Mutating an antibody Fv against a CARD domain-containing protein

The target is a CARD domain-containing protein from Testudinoidea, possibly a single domain of it: FRHSLTILLNPAGSGGKGQQPEPSDSATGKEEEHFVDRYRVQLIERTTPVEPILDLLHGTVLDNEQYQTIRSGSTSQEKMRKLYQLMPSWNKKCKDQFYEALKAKNRFLIEDLEGN

The starting antibody Fv, with each chain numbered sequentially as shown, is: VH: EVQLQESGPSLVKPSQTLSLTCSVTGDSDGPSAYSWIRKFPGNKLEYMGYIDWDGYTYYHPSLKSRISITRDTSKNQHYLQLSSVTTEDTATYYCANYKLDYWGEGTLVTVSA VL: DIVLTQSPATLSVTPGDSVSLSCRASQSVRKHLHWYQQKSHESPRLLIKYASTLESGIPSRFSGSGSGTDFTLSINSVETEDFGMYFCQQSRSRPTTFGGGTKLEIK

This is the structural model for those sequences.
Amino acid sequence: FRHSLTILLNPAGSGGKGQQPEPSDSATGKEEEHFVDRYRVQLIERTTPVEPILDLLHGTVLDNEQYQTIRSGSTSQEKMRKLYQLMPSWNKKCKDQFYEALKAKNRFLIEDLEGN
Amino acid sequence: EVQLQESGPSLVKPSQTLSLTCSVTGDSDGPSAYSWIRKFPGNKLEYMGYIDWDGYTYYHPSLKSRISITRDTSKNQHYLQLSSVTTEDTATYYCANYKLDYWGEGTLVTVSA
Amino acid sequence: DIVLTQSPATLSVTPGDSVSLSCRASQSVRKHLHWYQQKSHESPRLLIKYASTLESGIPSRFSGSGSGTDFTLSINSVETEDFGMYFCQQSRSRPTTFGGGTKLEIK
């Protein structure tokens, strides 16, 4: 029983709940906000380097075109913004994989944000 | 130096929509997130929500059915809309950056018949 | 929501006094606690960030301490310009929340 993302294969919560109508716009639901959504501003500002995280997502969350497009950013912030532009299309499983990649490659940032 | 300025009507009738504009000027460190905060009579502060550089929004749960925050990047402005207002929405409304270290001057909005 | 409880609600002092204002969080916010001053007809002004870091341009008579749930703002030798409202704010958990304030007034 690990701290690994063992819920990776549990797509049951494939969306928010509670709010009728689930708008697809930027007015996001509050039901089940994922860590990577909650901390998007700080993750964009503080995640560096980004490429090791992208390497872990390549072939699972990111196709090759997406991977190369994100890597083309000139700064860590630009790379992270490019990554977040894909995020509206991600399900919880993709976001869980991103969270685990962040933990694997930037443990201290994740521990600070979780701030237990 | 980042500067923020709220503008909009100071009087709104019950059941109408409160609409405010925040204009941002001065230097900034690229794309930024901006917040709306209000202060009620009696000095209670409530964080209302923010909008990120790409239009992602977060809203306080108590407001989520009535609030909309939008932006126009080309004008360096962001906007607050709060629908179906009541007298309980009378407050001074502030815009600020995400970190809340730069605040506008605030604008008092009174909701009154 | 994380509730921040400030005490006392009002603190009446004479210029030159040293004072301490308390902020207690309903659950740990670690060091993610910030202090603001608001004078009449002004917007809030950040004084202390991350519990103890003095914001640039704030007089050194202001200091902050604490971690977790109990925080203190201290003003060493209150000056006449220090009277007004003081708020704590936590940035650990969404929604960010503010304390109810302490009014610092002249005795």

Every structure and binding outcome here comes from computational prediction, and none has been measured.

In the starting design, light R94 in CDR-L3 forms a salt bridge with target E33. It also hydrogen-bonds to the backbone of target R38 and lies against that residue despite their like charges. Is light R94D a gain-of-affinity mutation? No, predicted affinity falls sharply, and the binder can no longer be placed reliably on the target. Aspartate probably turns the attraction to E33 into repulsion, and it cannot donate the hydrogen bond that arginine does.

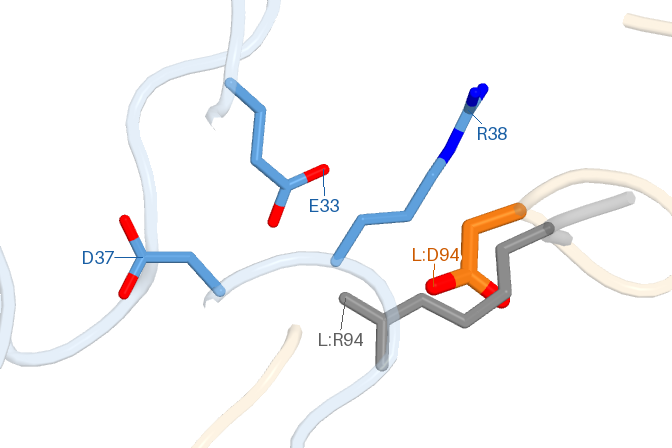
Light R94D is shown with the old side chain in gray, the new one in orange, and target E33, D37 and R38 in blue. These views use one predicted model apiece and draw its polar contacts as dashes; the discussion ignores those that don't recur across predictions.

Heavy P31 in CDR-H1 rests against target R81. What does heavy P31Y do to the binder's affinity? It raises it, according to the prediction. The tyrosine also meets R81, and the binder shifts so that heavy D52 fits more closely against target R40 and heavy Y56 against target D37. An aromatic ring may offer the arginine a broader surface, though the gain could also come from the shift. This variant becomes the current lead.

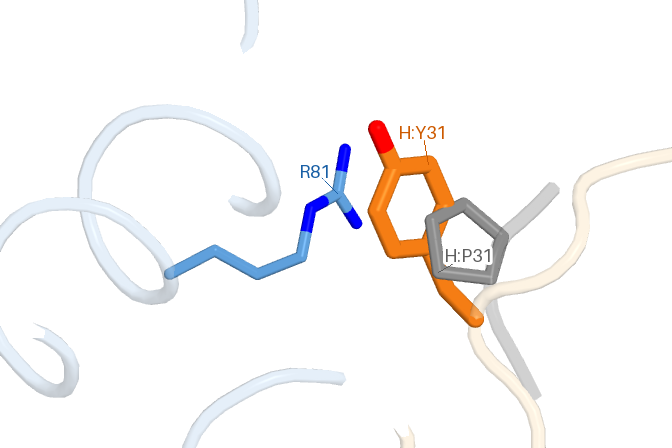
Heavy P31Y is shown beside target R81.

Heavy Y31 now lies against target R81. Would heavy Y31E hurt how this binder sticks to the target? Yes, it is predicted to hurt badly, and no dependable complex emerges. Glutamate looks like a natural partner for arginine, but this site seems to prefer a ring, whether proline's or tyrosine's, to an opposite charge.

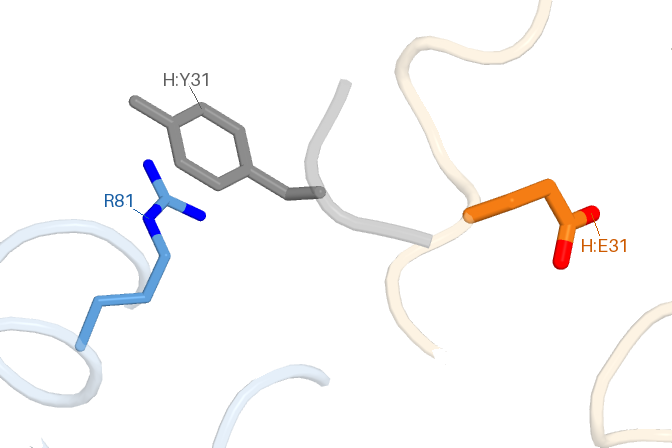
Heavy Y31E is overlaid on the earlier design's pose, with target R81.

Heavy Y50 in CDR-H2 touches target V41, while light R94 engages target E33 and R38. What is the verdict on heavy Y50I/light R94H: tighter, looser or the same? Much looser in the model, with the binding position left uncertain. Isoleucine may cover V41 less well, and the shorter, mostly neutral histidine is unlikely to keep the salt bridge. Either mutation, or both, could be responsible.

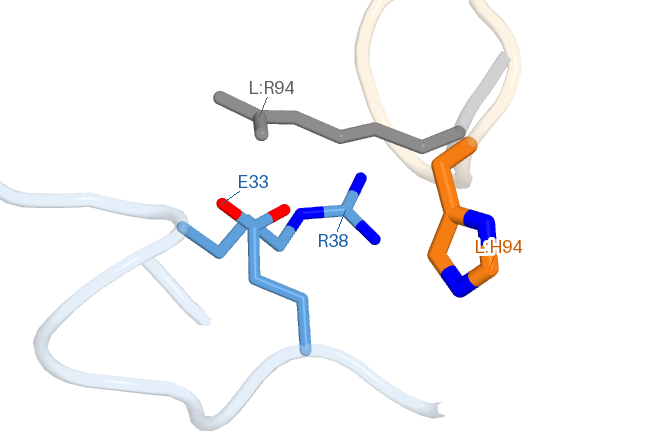
Light R94H is overlaid on the earlier design's pose, with target E33 and R38.

Heavy Y56 in CDR-H2 hydrogen-bonds to target E33 and leans on target D37 and R40. Does heavy Y56N push affinity up or down? Predicted affinity goes far down, and the binder finds no convincing placement. Asparagine can form hydrogen bonds, but it probably lacks the reach and the flat surface to serve these neighbors together.

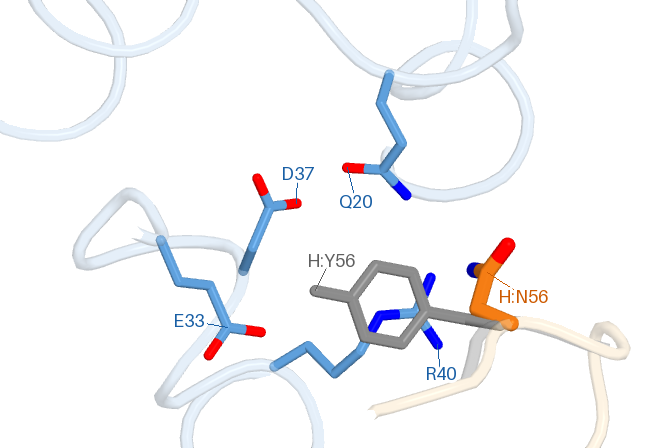
Heavy Y56N is overlaid on the earlier design's pose, with target Q20, E33, D37 and R40.

Heavy Y58 in CDR-H2 only grazes target E33, and light S93 in CDR-L3 only brushes target R38. Is heavy Y58K/light S93A bad news for binding? No, it is good news: predicted binding improves. Heavy K58 settles against E33, while light A93 stays at the fringe of R38. A positive side chain beside a glutamate is a plausible reason, although no salt bridge is modelled and this variant alone cannot divide the credit. Both mutations join heavy P31Y in the current lead.

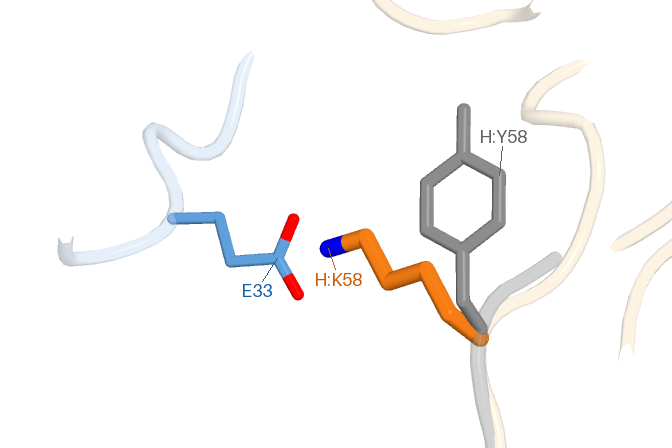
Heavy Y58K is shown beside target E33.

In the current lead, heavy Y56 keeps its hydrogen bond to target E33 and its contact with target D37 and R40. Does heavy Y56E bring a gain in affinity? No, it greatly reduces computed affinity and leaves no trustworthy bound structure. Besides removing the ring, it would put a negative charge near the acidic E33 and D37, which may outweigh any attraction to R40.

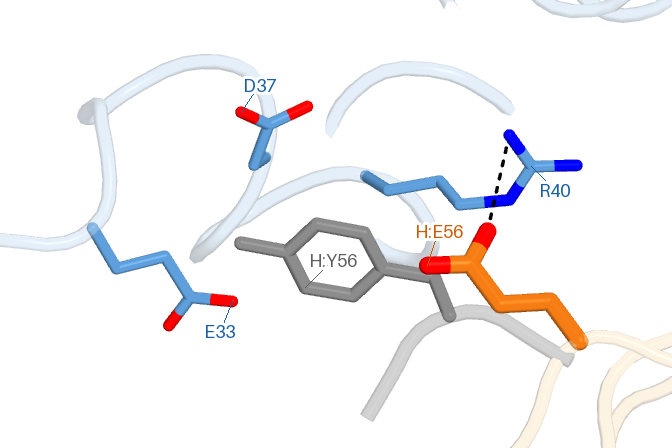
Heavy Y56E is shown with target E33, D37 and R40.

Heavy Y98 in CDR-H3 sits against target V41. What does heavy Y98L do to affinity? It lowers it steeply in the prediction, and the docking becomes uncertain. Leucine is a reasonable partner for valine, so this contact alone does not explain the loss. The size or flat shape of tyrosine may matter more than hydrophobicity does.

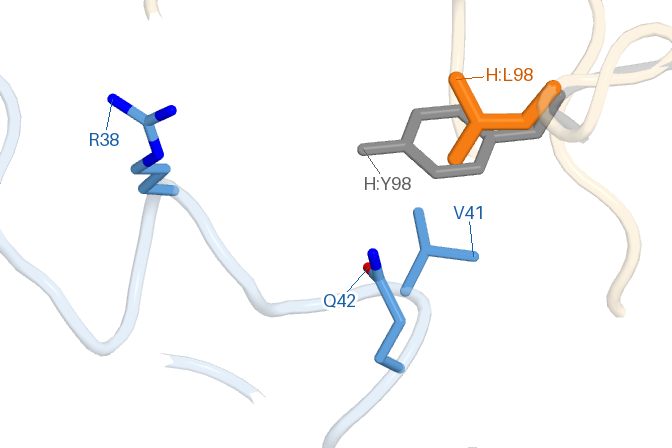
Heavy Y98L is overlaid on the earlier design's pose, with target R38, V41 and Q42.

Would heavy Y56H, replacing the tyrosine that spans target E33, D37 and R40, weaken the binder's hold? Yes, a large loss is predicted, with no reliable arrangement of the complex. Histidine is aromatic and can donate a hydrogen bond, but its smaller ring probably cannot put that donor where the tyrosine hydroxyl sits.

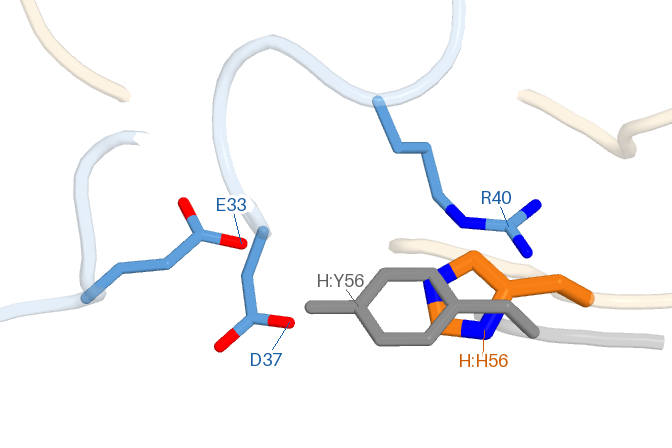
Heavy Y56H is shown with target E33, D37 and R40.

Heavy Y56F removes only the hydroxyl from the residue that bonds to target E33 and touches target D37 and R40. Is binding tighter, looser or the same? It is predicted to be much looser. Phenylalanine still meets R40 but loses the E33 bond and the D37 contact. Elsewhere, the backbone of light S91 gains a hydrogen bond to target R38, and light R30 loses one to target N116. Since the ring survives, the result points to the hydroxyl as an important part of the interface.

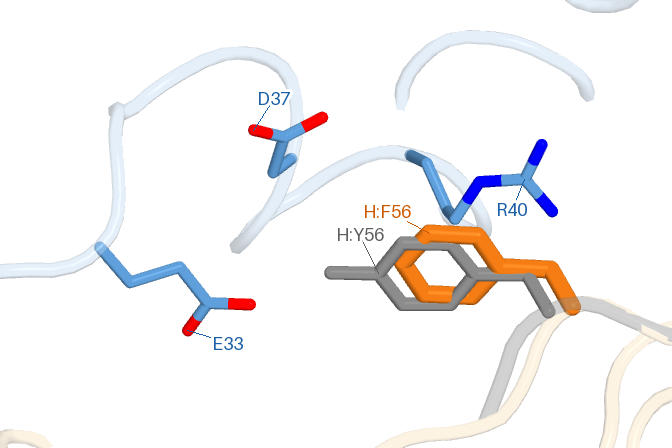
Heavy Y56F is shown with target E33, D37 and R40.

Heavy A33 in CDR-H1 touches target V41. Which way does heavy A33M move affinity, up or down? Down by a wide margin in the model, which cannot settle on a bound position. Alanine probably fills the available space beside V41 already, so the longer methionine would crowd the interface.

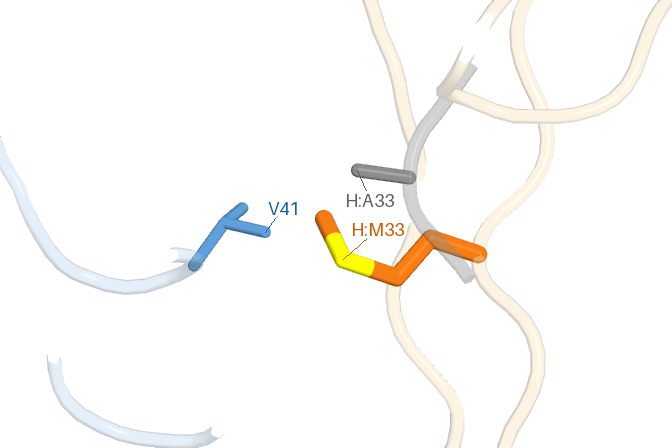
Heavy A33M is shown beside target V41.

Heavy Y56R puts a positive charge in place of the tyrosine that contacts target E33, D37 and R40. Is that bad news for binding? Yes, predicted binding suffers severely. The binder shifts, and the arginine lies against target F108 instead. Heavy K58 loses its contact with target E33, light R30 its hydrogen bond to target N116, and light R92 its backbone hydrogen bond to target R38. Even with acidic neighbors, charge apparently cannot replace the fit of tyrosine.

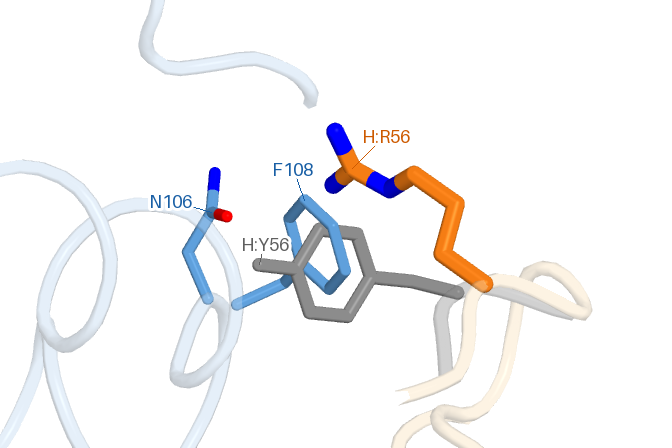
Heavy Y56R is shown with target N106 and F108, with the old binder overlaid on the new pose.

Heavy K99 in CDR-H3 forms a salt bridge with target E45. Is heavy K99Y a gain-of-affinity mutation? Yes, predicted affinity improves. Tyrosine hydrogen-bonds to E45 and lies against both it and target Q42, although light R30 loses its hydrogen bond to target N116. Keeping a polar link while adding contact surface likely more than repays the lost salt bridge. Heavy K99Y is carried into the current lead.

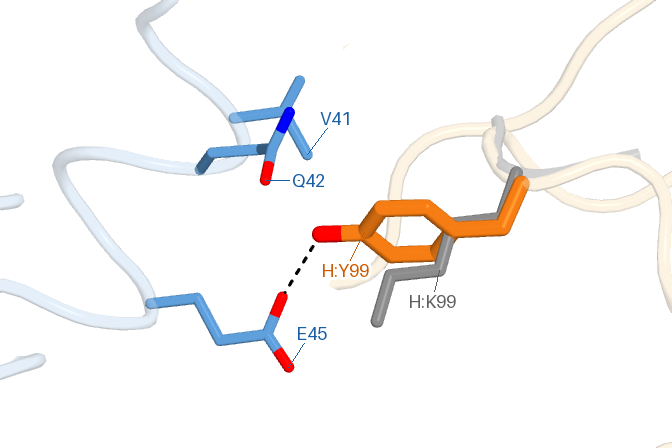
Heavy K99Y is shown with target V41, Q42 and E45.

Heavy Y31 rests on target R81, and heavy D52 in CDR-H2 makes close contact and a salt bridge with target R40. What does heavy Y31T/D52F do to affinity? It lowers computed affinity drastically, and no credible pose remains. Threonine offers R81 less surface, while phenylalanine removes a charge partner of R40 and adds bulk. Both could contribute, and their effects cannot be separated here.

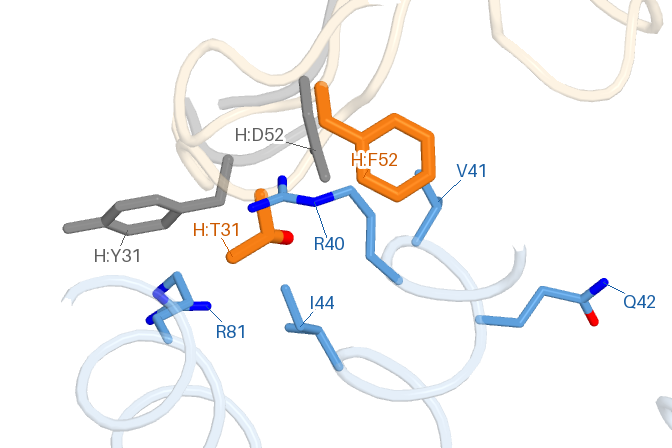
Heavy Y31T/D52F is overlaid on the earlier design's pose, with target R40, V41, Q42, I44 and R81.

Heavy Y99 engages target Q42 and E45, and light R94 holds target E33 and R38. Would heavy Y99L/light R94L hurt binding? Yes, it is expected to hurt a great deal. The binder moves, and neither leucine keeps a consistent contact with the target. Leucine side chains cannot supply hydrogen bonds or a salt bridge, which probably makes them poor matches for these polar patches, though each mutation's share is unknown.

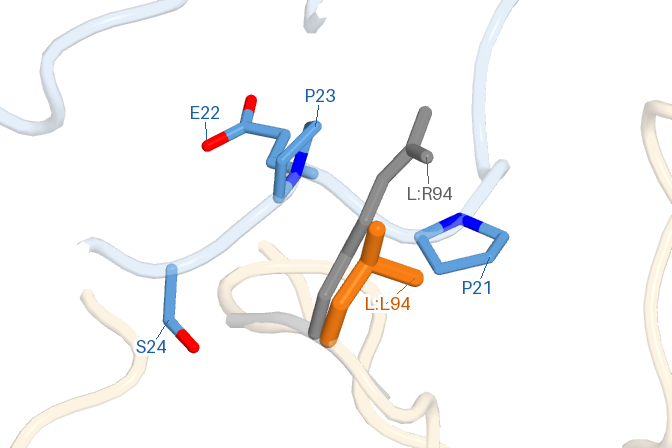
Light R94L is shown with target P21, E22, P23 and S24, with the old binder overlaid on the new pose.

Heavy D52 pairs with target R40, and its CDR-H2 neighbor heavy W53 lies against target R81 and Q85. Does heavy D52Q/W53E push affinity up or down? Far down, by prediction, with the binder's placement unresolved. Glutamine gives up the charge that suits R40, and glutamate gives up the broad face of tryptophan. Either loss might be enough.

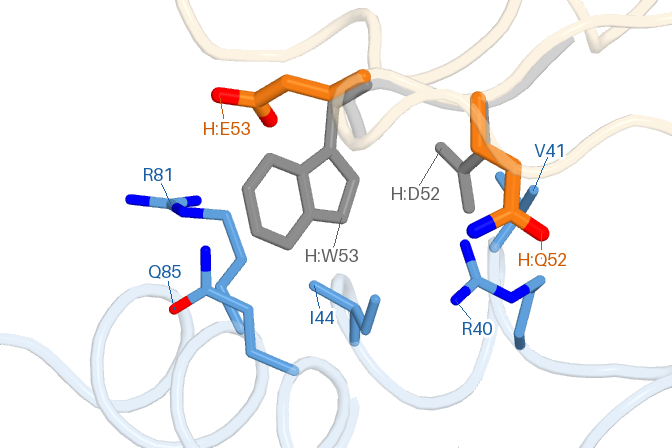
Heavy D52Q/W53E is overlaid on the earlier design's pose, with target R40, V41, I44, R81 and Q85.

Heavy K58 lies against target E33, and heavy K58Y restores the starting residue. Is the verdict tighter, looser or the same? Looser, in the prediction. The binder shifts, and the tyrosine makes no lasting contact with the target. Because light A93 stays in place, this variant isolates heavy position 58 and suggests that the lysine itself helps, perhaps through attraction to E33. The current lead keeps it.

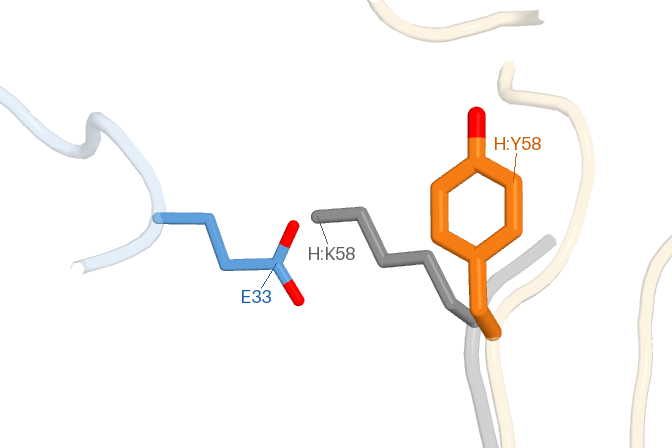
Heavy K58Y is shown beside target E33.

The best design overall carries heavy P31Y/Y58K/K99Y and light S93A. Its interface is modelled with confidence, and it is predicted to bind far better than the starting design. Its sequence is: VH: EVQLQESGPSLVKPSQTLSLTCSVTGDSDGYSAYSWIRKFPGNKLEYMGYIDWDGYTKYHPSLKSRISITRDTSKNQHYLQLSSVTTEDTATYYCANYYLDYWGEGTLVTVSA VL: DIVLTQSPATLSVTPGDSVSLSCRASQSVRKHLHWYQQKSHESPRLLIKYASTLESGIPSRFSGSGSGTDFTLSINSVETEDFGMYFCQQSRARPTTFGGGTKLEIK

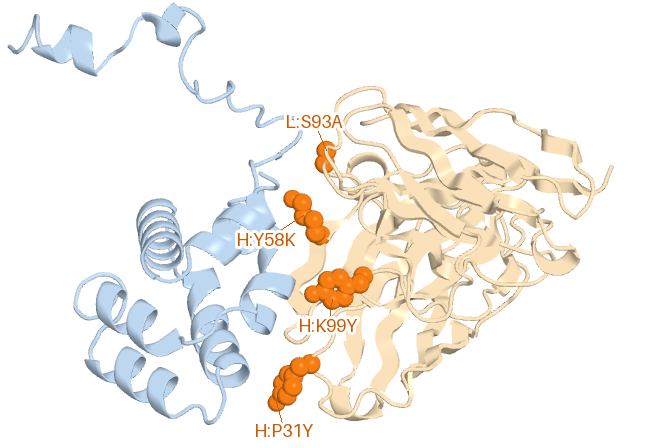
The whole final complex is shown with the target in pale blue, the binder in pale orange, and the side chains that differ from the start as orange spheres.

Against this target, the predictions favor aromatic side chains along the helical surface, supported by well-placed charges. Tyrosine is preferred at heavy 31 against target R81, at heavy 98 against target V41, and at heavy 99 against target Q42 and E45. Heavy 33, also beside V41, does better as a small alanine than as methionine. Around target E33, the favored set is arginine at light 94, lysine at heavy 58 and tyrosine at heavy 56, where every replacement tried, even phenylalanine, is predicted to bind far worse.

The modelled interface also relies on heavy D52 and D54 for salt bridges to target R40, heavy W53 for contact with target R81 and Q85, light R30 for hydrogen bonds to the backbone of target E114 and G115, and light R92 for a backbone hydrogen bond to target R38. None of these is tested alone, and neither is light A93, so the case for keeping them is less direct. The predictions argue against dropping the hydroxyl at heavy 56, crowding heavy 33, trading the ring at heavy 98 for leucine, or replacing a well-fitted tyrosine with a charged residue merely because the target has an opposite charge nearby.